Substitutions in a nanobody against Pcc1

The target was transcription factor Pcc1 from Euryarchaeota, or possibly one domain of it: MKDAHIEIVYIHEKAKDIERLLRIEEDSSPFYKTKSQIKTEGNILKIEIESEDIPALRGSFNTFMNWLMAIEEGMKL

The starting binder was a 113-residue nanobody: QVQLQESGGGLVQPGGSLRLSCAASGTSFSSRAMGWYRQAPGKERELVASIFSSDYVIYAESVEGRFTISRDNVKNTLYLQMNSLKPEDTAMYYCRDLLTGSWGQGTQVTVSS

The two are predicted to dock like this:
């Protein structure tokens, strides 16, 4: 049995606002073969992605990065 | 699977307006994060505006107050209304599906007197 994990740790004053946006995108997106969780604690945003399928894991990671990059560029981050 | 096609670019005088359209085919994108990007000659592609599935919008500082991103869920079309255009807005404009990372082919906007 194989299982792979990615954790993205992003530190920002607006971590809660970013989490709220990402949760909405995550909930409305059809992630195939991956499980993800988004958590905040203070200024720390954590995105955890897990899969038994490496290509699916890479795809989900890229999606979260696309969302984060757009949020960061537009919020004067 | 998502195919994006931009239109509405052209030549316009400074102070003028243009409305760009991005039609999606293959699947609905009305509940997806979408963005408009631009690339001027000799520069890297940069974000201009994005709209998230919640309809929250984010603008680059350089276009804030002049550009408006919107979408029509019935037509499955993303829009960029560009007002008060300046020569520095001259670029190839692309729409992007942020879920898949897919790009459109681009539409040229040229602001020149």
């Amino acid at each position: 049995m194989k299982d792979a994990h990615i954790e993205i740790v992003y530190i920002h004053e607006k971590a809660k606002d970013i989490e709220r946006l990402l949760r909405i995108e995550e909930d409305s997106s059809p992630f195939y073969k991956t499980k993800s969780q988004i958590k905040t604690e203070g200024n720390i945003l954590k995105i955890e992605i897990e899969s038994e399928d490496i290509p699916a894991l890479r795809g989900s990671f890229n999606t979260f990065m696309n969302w984060l990059m757009a949020i960061e560029e537009g919020m004067k981050l | 699977q998502v195919q994006l096609q931009e239109s509405g670019g052209g030549l316009v005088q400074p102070g003028g307006s243009l409305r760009l359209s991005c039609a999606a085919s293959g699947t609905s994108f009305s509940s997806r994060a979408m963005g408009w990007y631009r690339q001027a000659p000799g520069k890297e592609r940069e974000l201009v505006a994005s709209i998230f599935s919640s309809d929250y919008v984010i603008y680059a500082e350089s276009v804030e107050g002049r550009f408006t991103i919107s979408r029509d869920n019935v037509k499955n079309t993303l829009y960029l209304q560009m007002n008060s255009l300046k020569p520095e807005d001259t670029a190839m404009y692309y729409c992007r599906d942020l879920l898949t990372g897919s790009w459109g082919q681009g539409t040229q906007v040229t602001v020149s007197s």

The site was mostly helical, made of target residues between R20 and S28 and from N66 to the end of the chain. Numbering is sequential along each chain, with no antibody scheme. All structures and binding changes here are computational predictions, and none was observed experimentally.

At the start, the binder's CDR2 lay against target L21, I24, E25, S28, I71 and G74. CDR3 made backbone hydrogen bonds to target T63 and N66, and framework residue L47 rested on target A70 and E73. Each mutant was built from the best design so far, called the template, and compared with it.

Y56K, in CDR2, left the modelled interaction about the same. The tyrosine had packed against target L21, and so did the lysine. The long hydrocarbon stem of lysine can probably cover a leucine much as a ring does. The starting design remained the template.

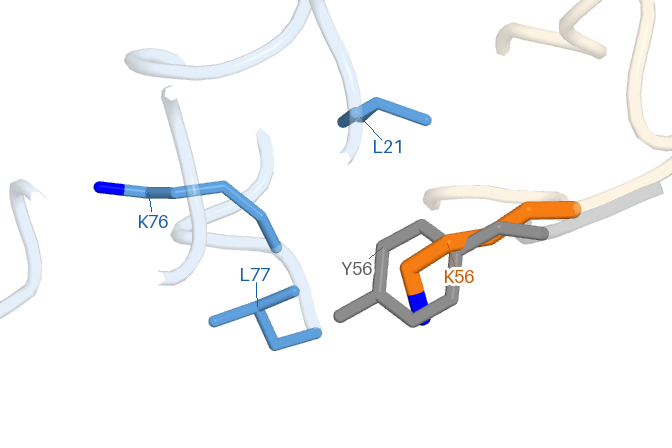
Y56K with target L21, K76 and L77, showing the old side chain in gray, the new one in orange and target residues in blue. Throughout, dashed lines are the polar contacts of just the one model drawn; only those that persist from model to model count as bonds in the text.

A33K in CDR1 together with S53E in CDR2 weakened the modelled interaction. A33 had only grazed target E25 and W67, while S53 had hydrogen-bonded to E25 and S28. The mutant could not be placed with confidence, so its contacts are unknown. A glutamate beside E25 could be repelled, and a lysine might not fit where alanine sat, but either could have been responsible. Both were dropped.

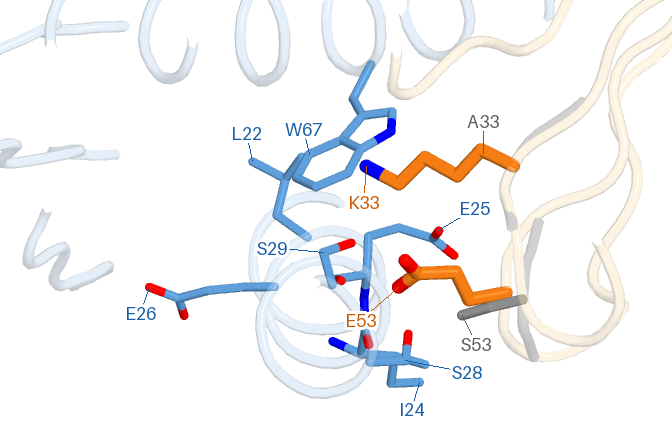
S53E and A33K laid onto the template's pose, near target E25, S28 and W67.

With L98Y, in CDR3, the modelled interaction was essentially unchanged. The backbone hydrogen bond to target N66, which needs no particular side chain, survived, and the new ring packed against W67 and A70. That extra contact brought no clear gain, so the leucine stayed.

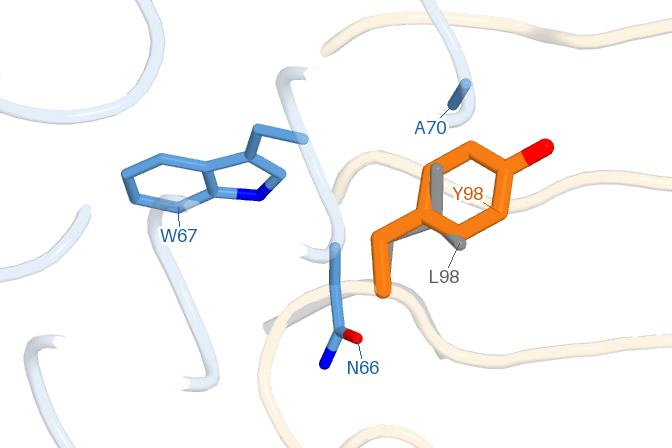
L98Y beside target N66, W67 and A70.

The modelled interaction got stronger with A33P and S53A together. Where A33 had hardly reached the target, the proline packed against E25 and A70. A53 lost the serine's side-chain hydrogen bonds to target E25 and S28, but kept the backbone bond to E25 and packed against I24 and E25.

The pose also shifted. Binder Y37 now touched and hydrogen-bonded to target E73, and L47 moved from E73 to G74, while F52 came off E25 and I58 off G74. Compact nonpolar side chains may have let the nanobody seat better, although neither substitution was tried alone. This double mutant became the template.

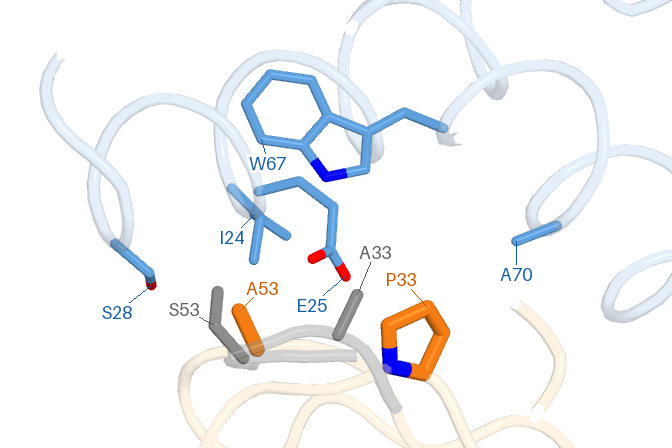
S53A and A33P among target I24, E25, S28, W67 and A70.

F52Y, in CDR2, made no real difference to the modelled interaction. The phenylalanine had lain on target L21, I71 and G74. The tyrosine packed on L21, A70 and I71 and hydrogen-bonded to the backbone of A70 and G74. Meanwhile binder S50 lost its own bond to the G74 backbone, and nearby packing was reshuffled. Gains and losses seem to have cancelled, and F52 was retained.

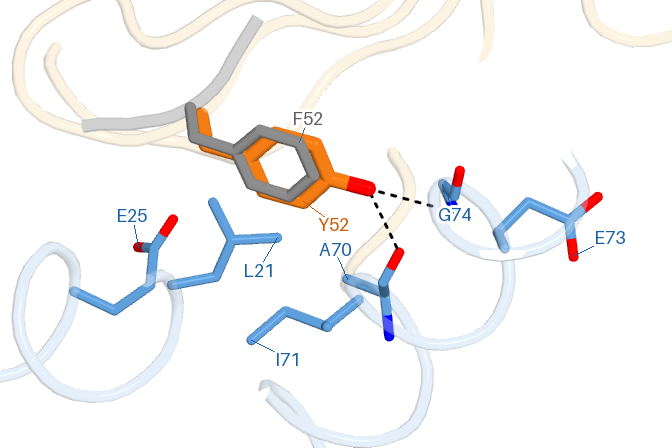
F52Y with target L21, A70, I71 and G74.

F52K made the modelled interaction much weaker. No reliable pose emerged to replace the ring's packing on target L21, I71 and G74. Since tyrosine had been tolerated, the likely explanation is that this nonpolar patch needs a broad aromatic face and poorly accommodates a charge. The template was unchanged.

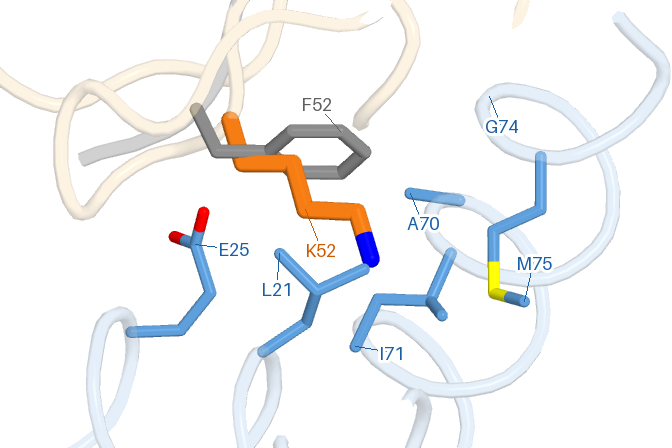
F52K overlaid on the template's pose, near target L21, I71 and G74.

After S54T, also in CDR2, the modelled interaction stayed level. The serine had only brushed target I24, and the threonine, with its extra methyl group, packed against it. Such a small addition apparently mattered little, and it was not carried forward.

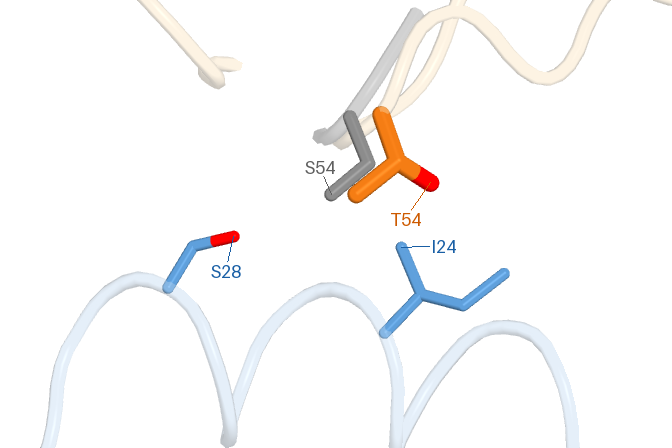
S54T next to target I24 and S28.

R96P, at the base of CDR3, greatly weakened the modelled interaction. The arginine had formed a salt bridge with target E73, and the mutant had no dependable pose. Proline removes the positive charge and also restricts the backbone, so this result alone could not separate a lost ion pair from a distorted loop. R96 stayed.

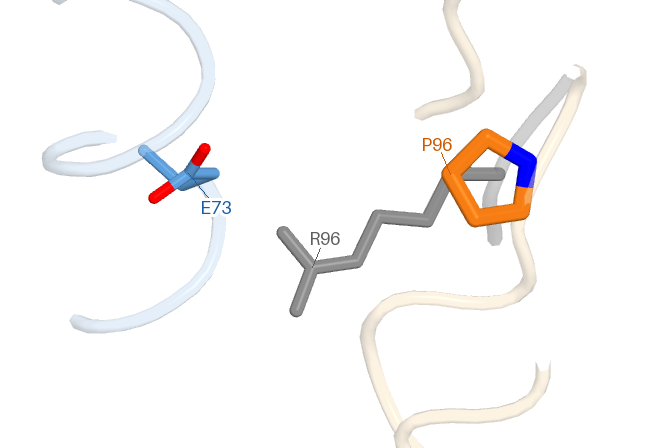
R96P placed on the template's pose, with target E73.

The modelled interaction was far weaker with L99P, in CDR3. The leucine had packed against target N66 and W67, whereas the proline mutant's position on the target was uncertain. Proline has less reach and no backbone NH, so it may have both lost that packing and bent the loop. It was discarded.

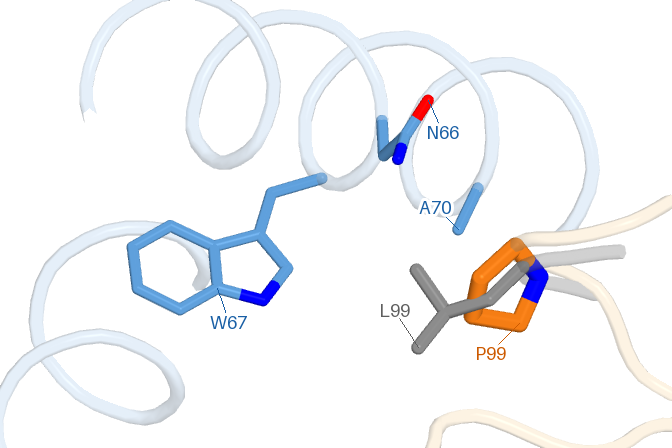
L99P near target N66, W67 and A70.

I58L, in CDR2, strengthened the modelled interaction. Both isomers packed against target L77, and the new contacts appeared elsewhere: binder L47 on target K76, A60 on L77, and L98 on E73. Leucine branches one carbon farther from the backbone than isoleucine, which may have let this face of the nanobody settle closer to the target's tail. The mutant took over as the template.

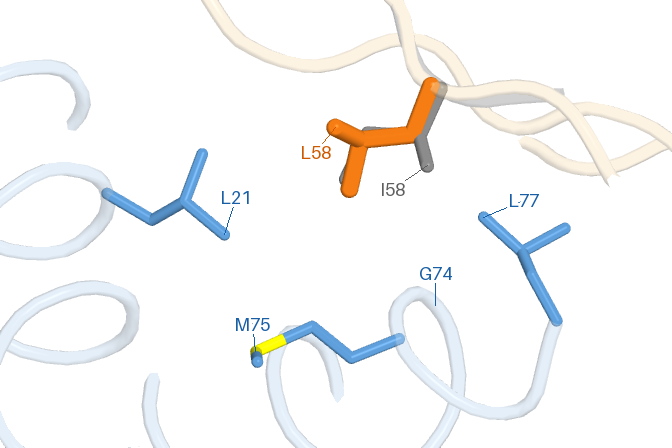
I58L with target L21, G74, M75 and L77.

S28T, in the binder's CDR1, had no appreciable effect on the modelled interaction. Neither serine nor threonine made lasting contact with the target. Binder L98 lost its packing on target E73, apparently at little cost. The serine was kept.

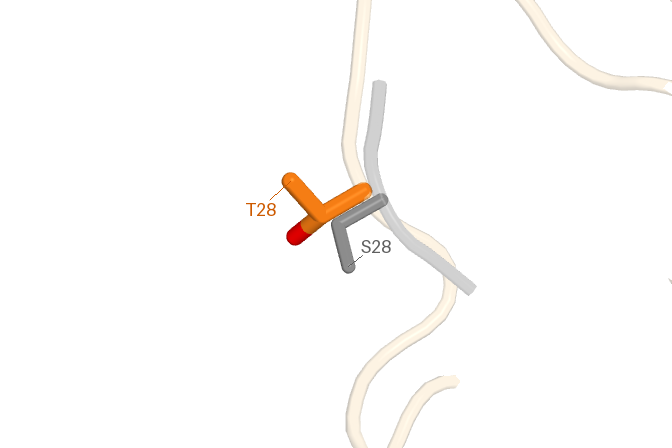
Binder S28T, with no target residue close enough to draw.

Combining L98W and L99I in CDR3 left the modelled interaction much weaker. L98 had rested on target A70 and E73, and L99 on N66 and W67, but the mutant gave no trustworthy pose. Tryptophan may have been too large, or the beta-branched isoleucine badly shaped for its spot. Tyrosine had been tolerated at 98 in the starting design, so bulk alone was not a safe explanation. Neither substitution was adopted.

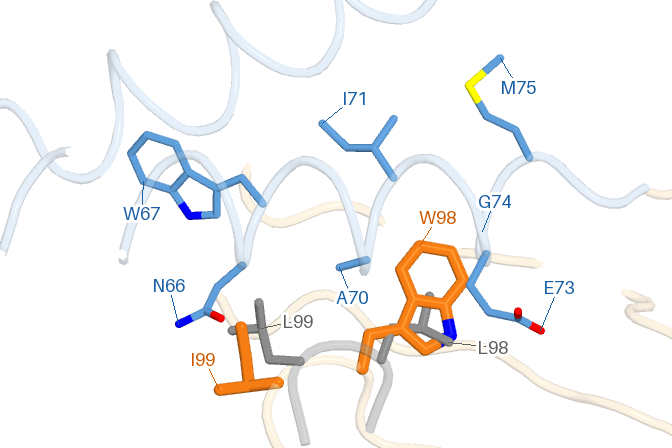
L98W and L99I superimposed on the template's pose, near target N66, W67, A70 and E73.

S31G, in CDR1, gave a stronger modelled interaction. The serine had been at the fringe of target E25 and S28, and the glycine made no persistent contact at all. Binder S54, however, gained backbone and side-chain hydrogen bonds to E25, and F52 picked up A70 while leaving L21. Y37 lost its hold on target E73. The effect was probably indirect, with the missing side chain or more flexible backbone letting CDR2 meet E25 better. This became the new template.

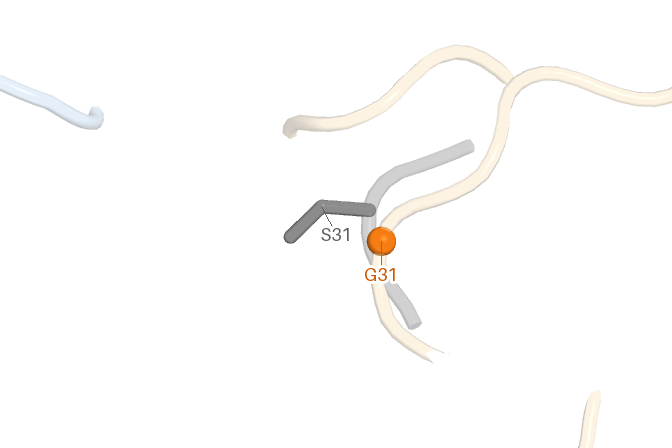
S31G with the old binder laid onto the new pose and no target residue near enough to draw.

S28T paired with V57A, in CDR2, left the modelled interaction roughly where it was. Neither binder position had a stable contact with the target before or after. Although 57 sits between two interface residues, its side chain seemed to contribute little. The template stood.

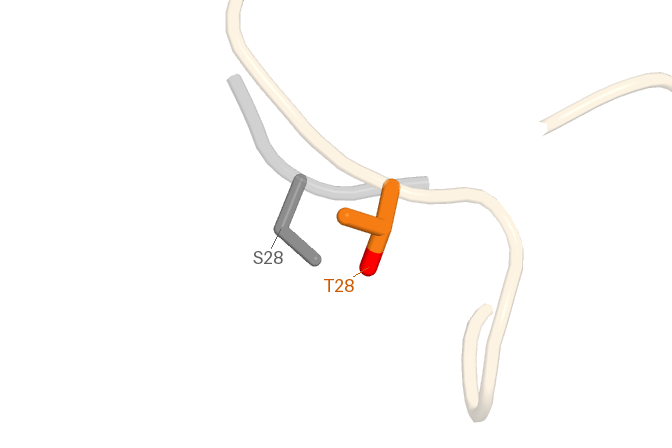
Binder S28T, with no target residue in drawing range.

The modelled interaction got weaker with L99M. The leucine packed on target N66, and the methionine reached both N66 and W67. Binder P33 and Y37 also regained contacts with target E25 and E73, respectively. But S54 lost its hydrogen bonds to E25, and F52 came off A70, undoing gains that had arrived with S31G. The longer side chain may have nudged the binder out of that arrangement, so L99 was kept.

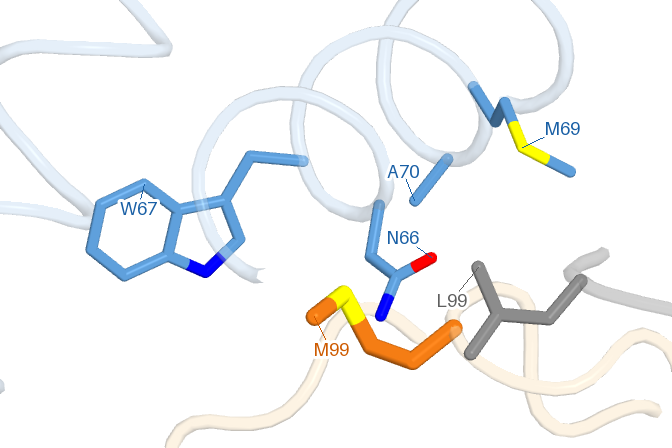
L99M with target N66, W67, M69 and A70.

L58R and L98V together made the modelled interaction far weaker. L58 had packed on target M75 and L77. The arginine kept L77 and hydrogen-bonded to the backbone of G74 and L77, but it brought a positive charge close to target R20. At 98, the valine touched E73 in place of A70.

Elsewhere, binder L47 slid from target G74 and K76 to E73, and S50 lost its bond to the G74 backbone, while Y37 regained E73 and F52 regained L21. Charge repulsion is a plausible cause, but the shorter valine could also have contributed. Both were rejected.

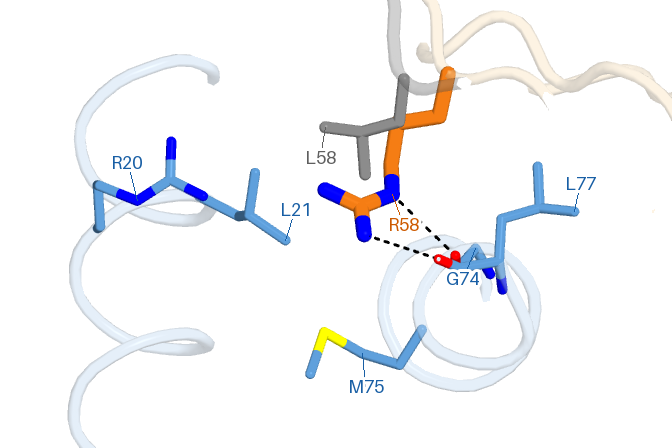
L58R near target R20, G74, M75 and L77.

S28T alone, now on the template carrying G31, produced no meaningful change in the modelled interaction. This binder position again stayed clear of the target with either side chain, and the substitution was left out.

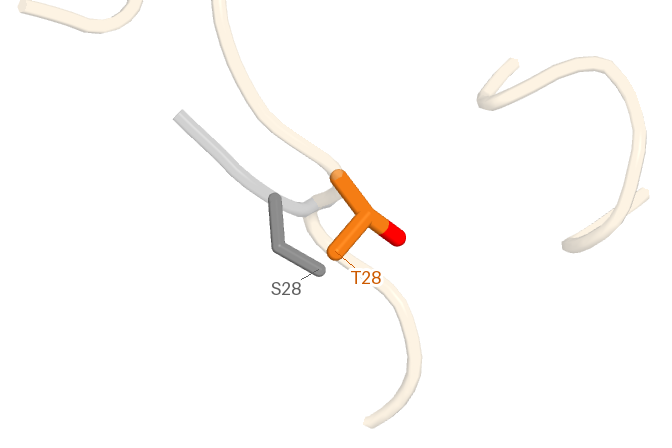
Binder S28T, too far from any target residue for one to be drawn.

R96T sharply weakened the modelled interaction. Threonine is too short and lacks the charge to replace the salt bridge to target E73, and no convincing pose was found. Because it lacks proline's backbone restrictions, the two results together pointed to the arginine side chain itself as important. R96 remained.

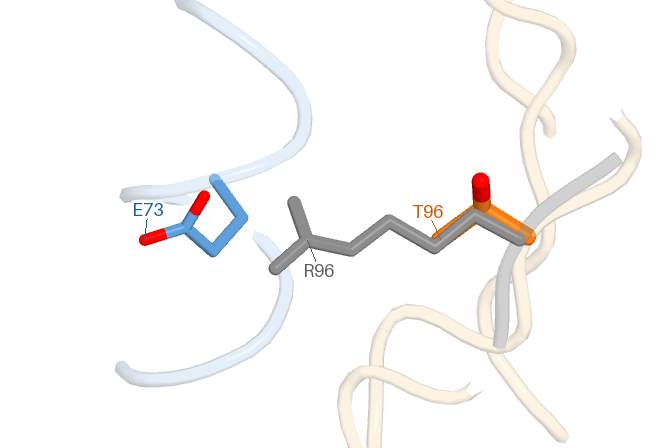
R96T set onto the template's pose, with target E73.

With A53I and L98V, the modelled interaction became much weaker. I53 kept the alanine's backbone hydrogen bond to target E25 and added packing on W67, while V98 held A70 and added E73. Binder Y37, F52 and L58 gained contacts too, but L47 left target K76, and S50 lost both its packing and its hydrogen bond at G74.

The bulkier isoleucine may have levered the binder away from the target's tail. However, the loss of the K76 contact and the G74 bond had also occurred in the other mutant containing L98V, which casts suspicion on the valine without isolating it. The pair was not kept.

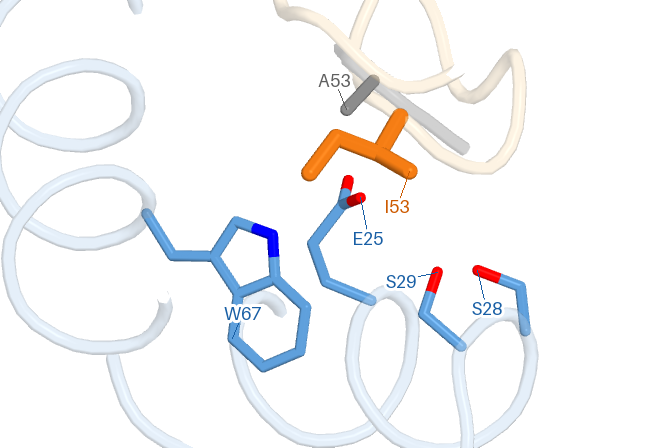
A53I among target E25, S28, S29 and W67.

The best design overall was the template carrying S31G, A33P, S53A and I58L. Its modelled interaction was far stronger than that of the starting nanobody, and its interface was predicted with confidence.

Its sequence was: QVQLQESGGGLVQPGGSLRLSCAASGTSFSGRPMGWYRQAPGKERELVASIFASDYVLYAESVEGRFTISRDNVKNTLYLQMNSLKPEDTAMYYCRDLLTGSWGQGTQVTVSS

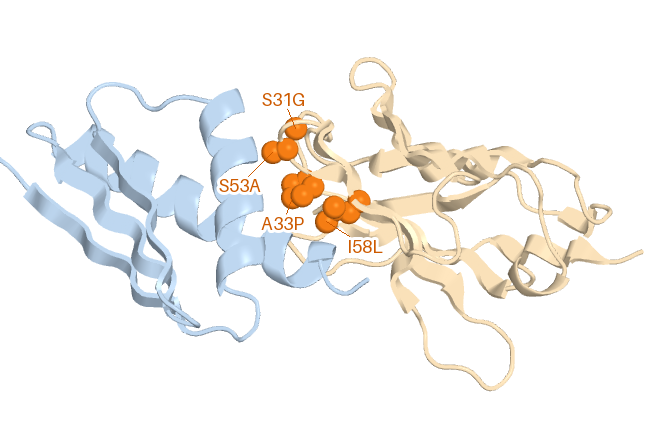
The whole final complex, with the target pale blue, the binder pale orange and side chains that differ from the start as orange spheres.

For this target, the predictions favor an arginine at binder position 96 to pair with target E73, and an aromatic ring at 52, phenylalanine or tyrosine, over A70, I71 and G74. Around the target's tail they favor leucine at 58 against M75 and L77, accompanied by L47 on G74, K76 and L77 and by S50 bonding to the G74 backbone. Near target E25 they favor compact residues: glycine at 31, proline at 33 combined with alanine at 53, and serine at 54, with 53 and 54 supplying hydrogen bonds. In CDR3, leucine was the best residue tried at 99, against N66, and a safe choice at 98, against A70.

Binder Y56 ended up on target L21 and I24 and hydrogen-bonded to R20, although lysine had served equally well in the starting design. Positions 28 and 57 offered nothing with the substitutions tried. The predictions argue against replacing R96, putting lysine at 52, or using proline or methionine at 99. From paired substitutions only, they also advise caution with charges at 33 and 53, bulk at 53, arginine at 58 near target R20, valine at 98, and W98 with I99. Extra contacts at a mutated residue often brought no predicted gain, so each substitution is best judged by what happens across the whole interface.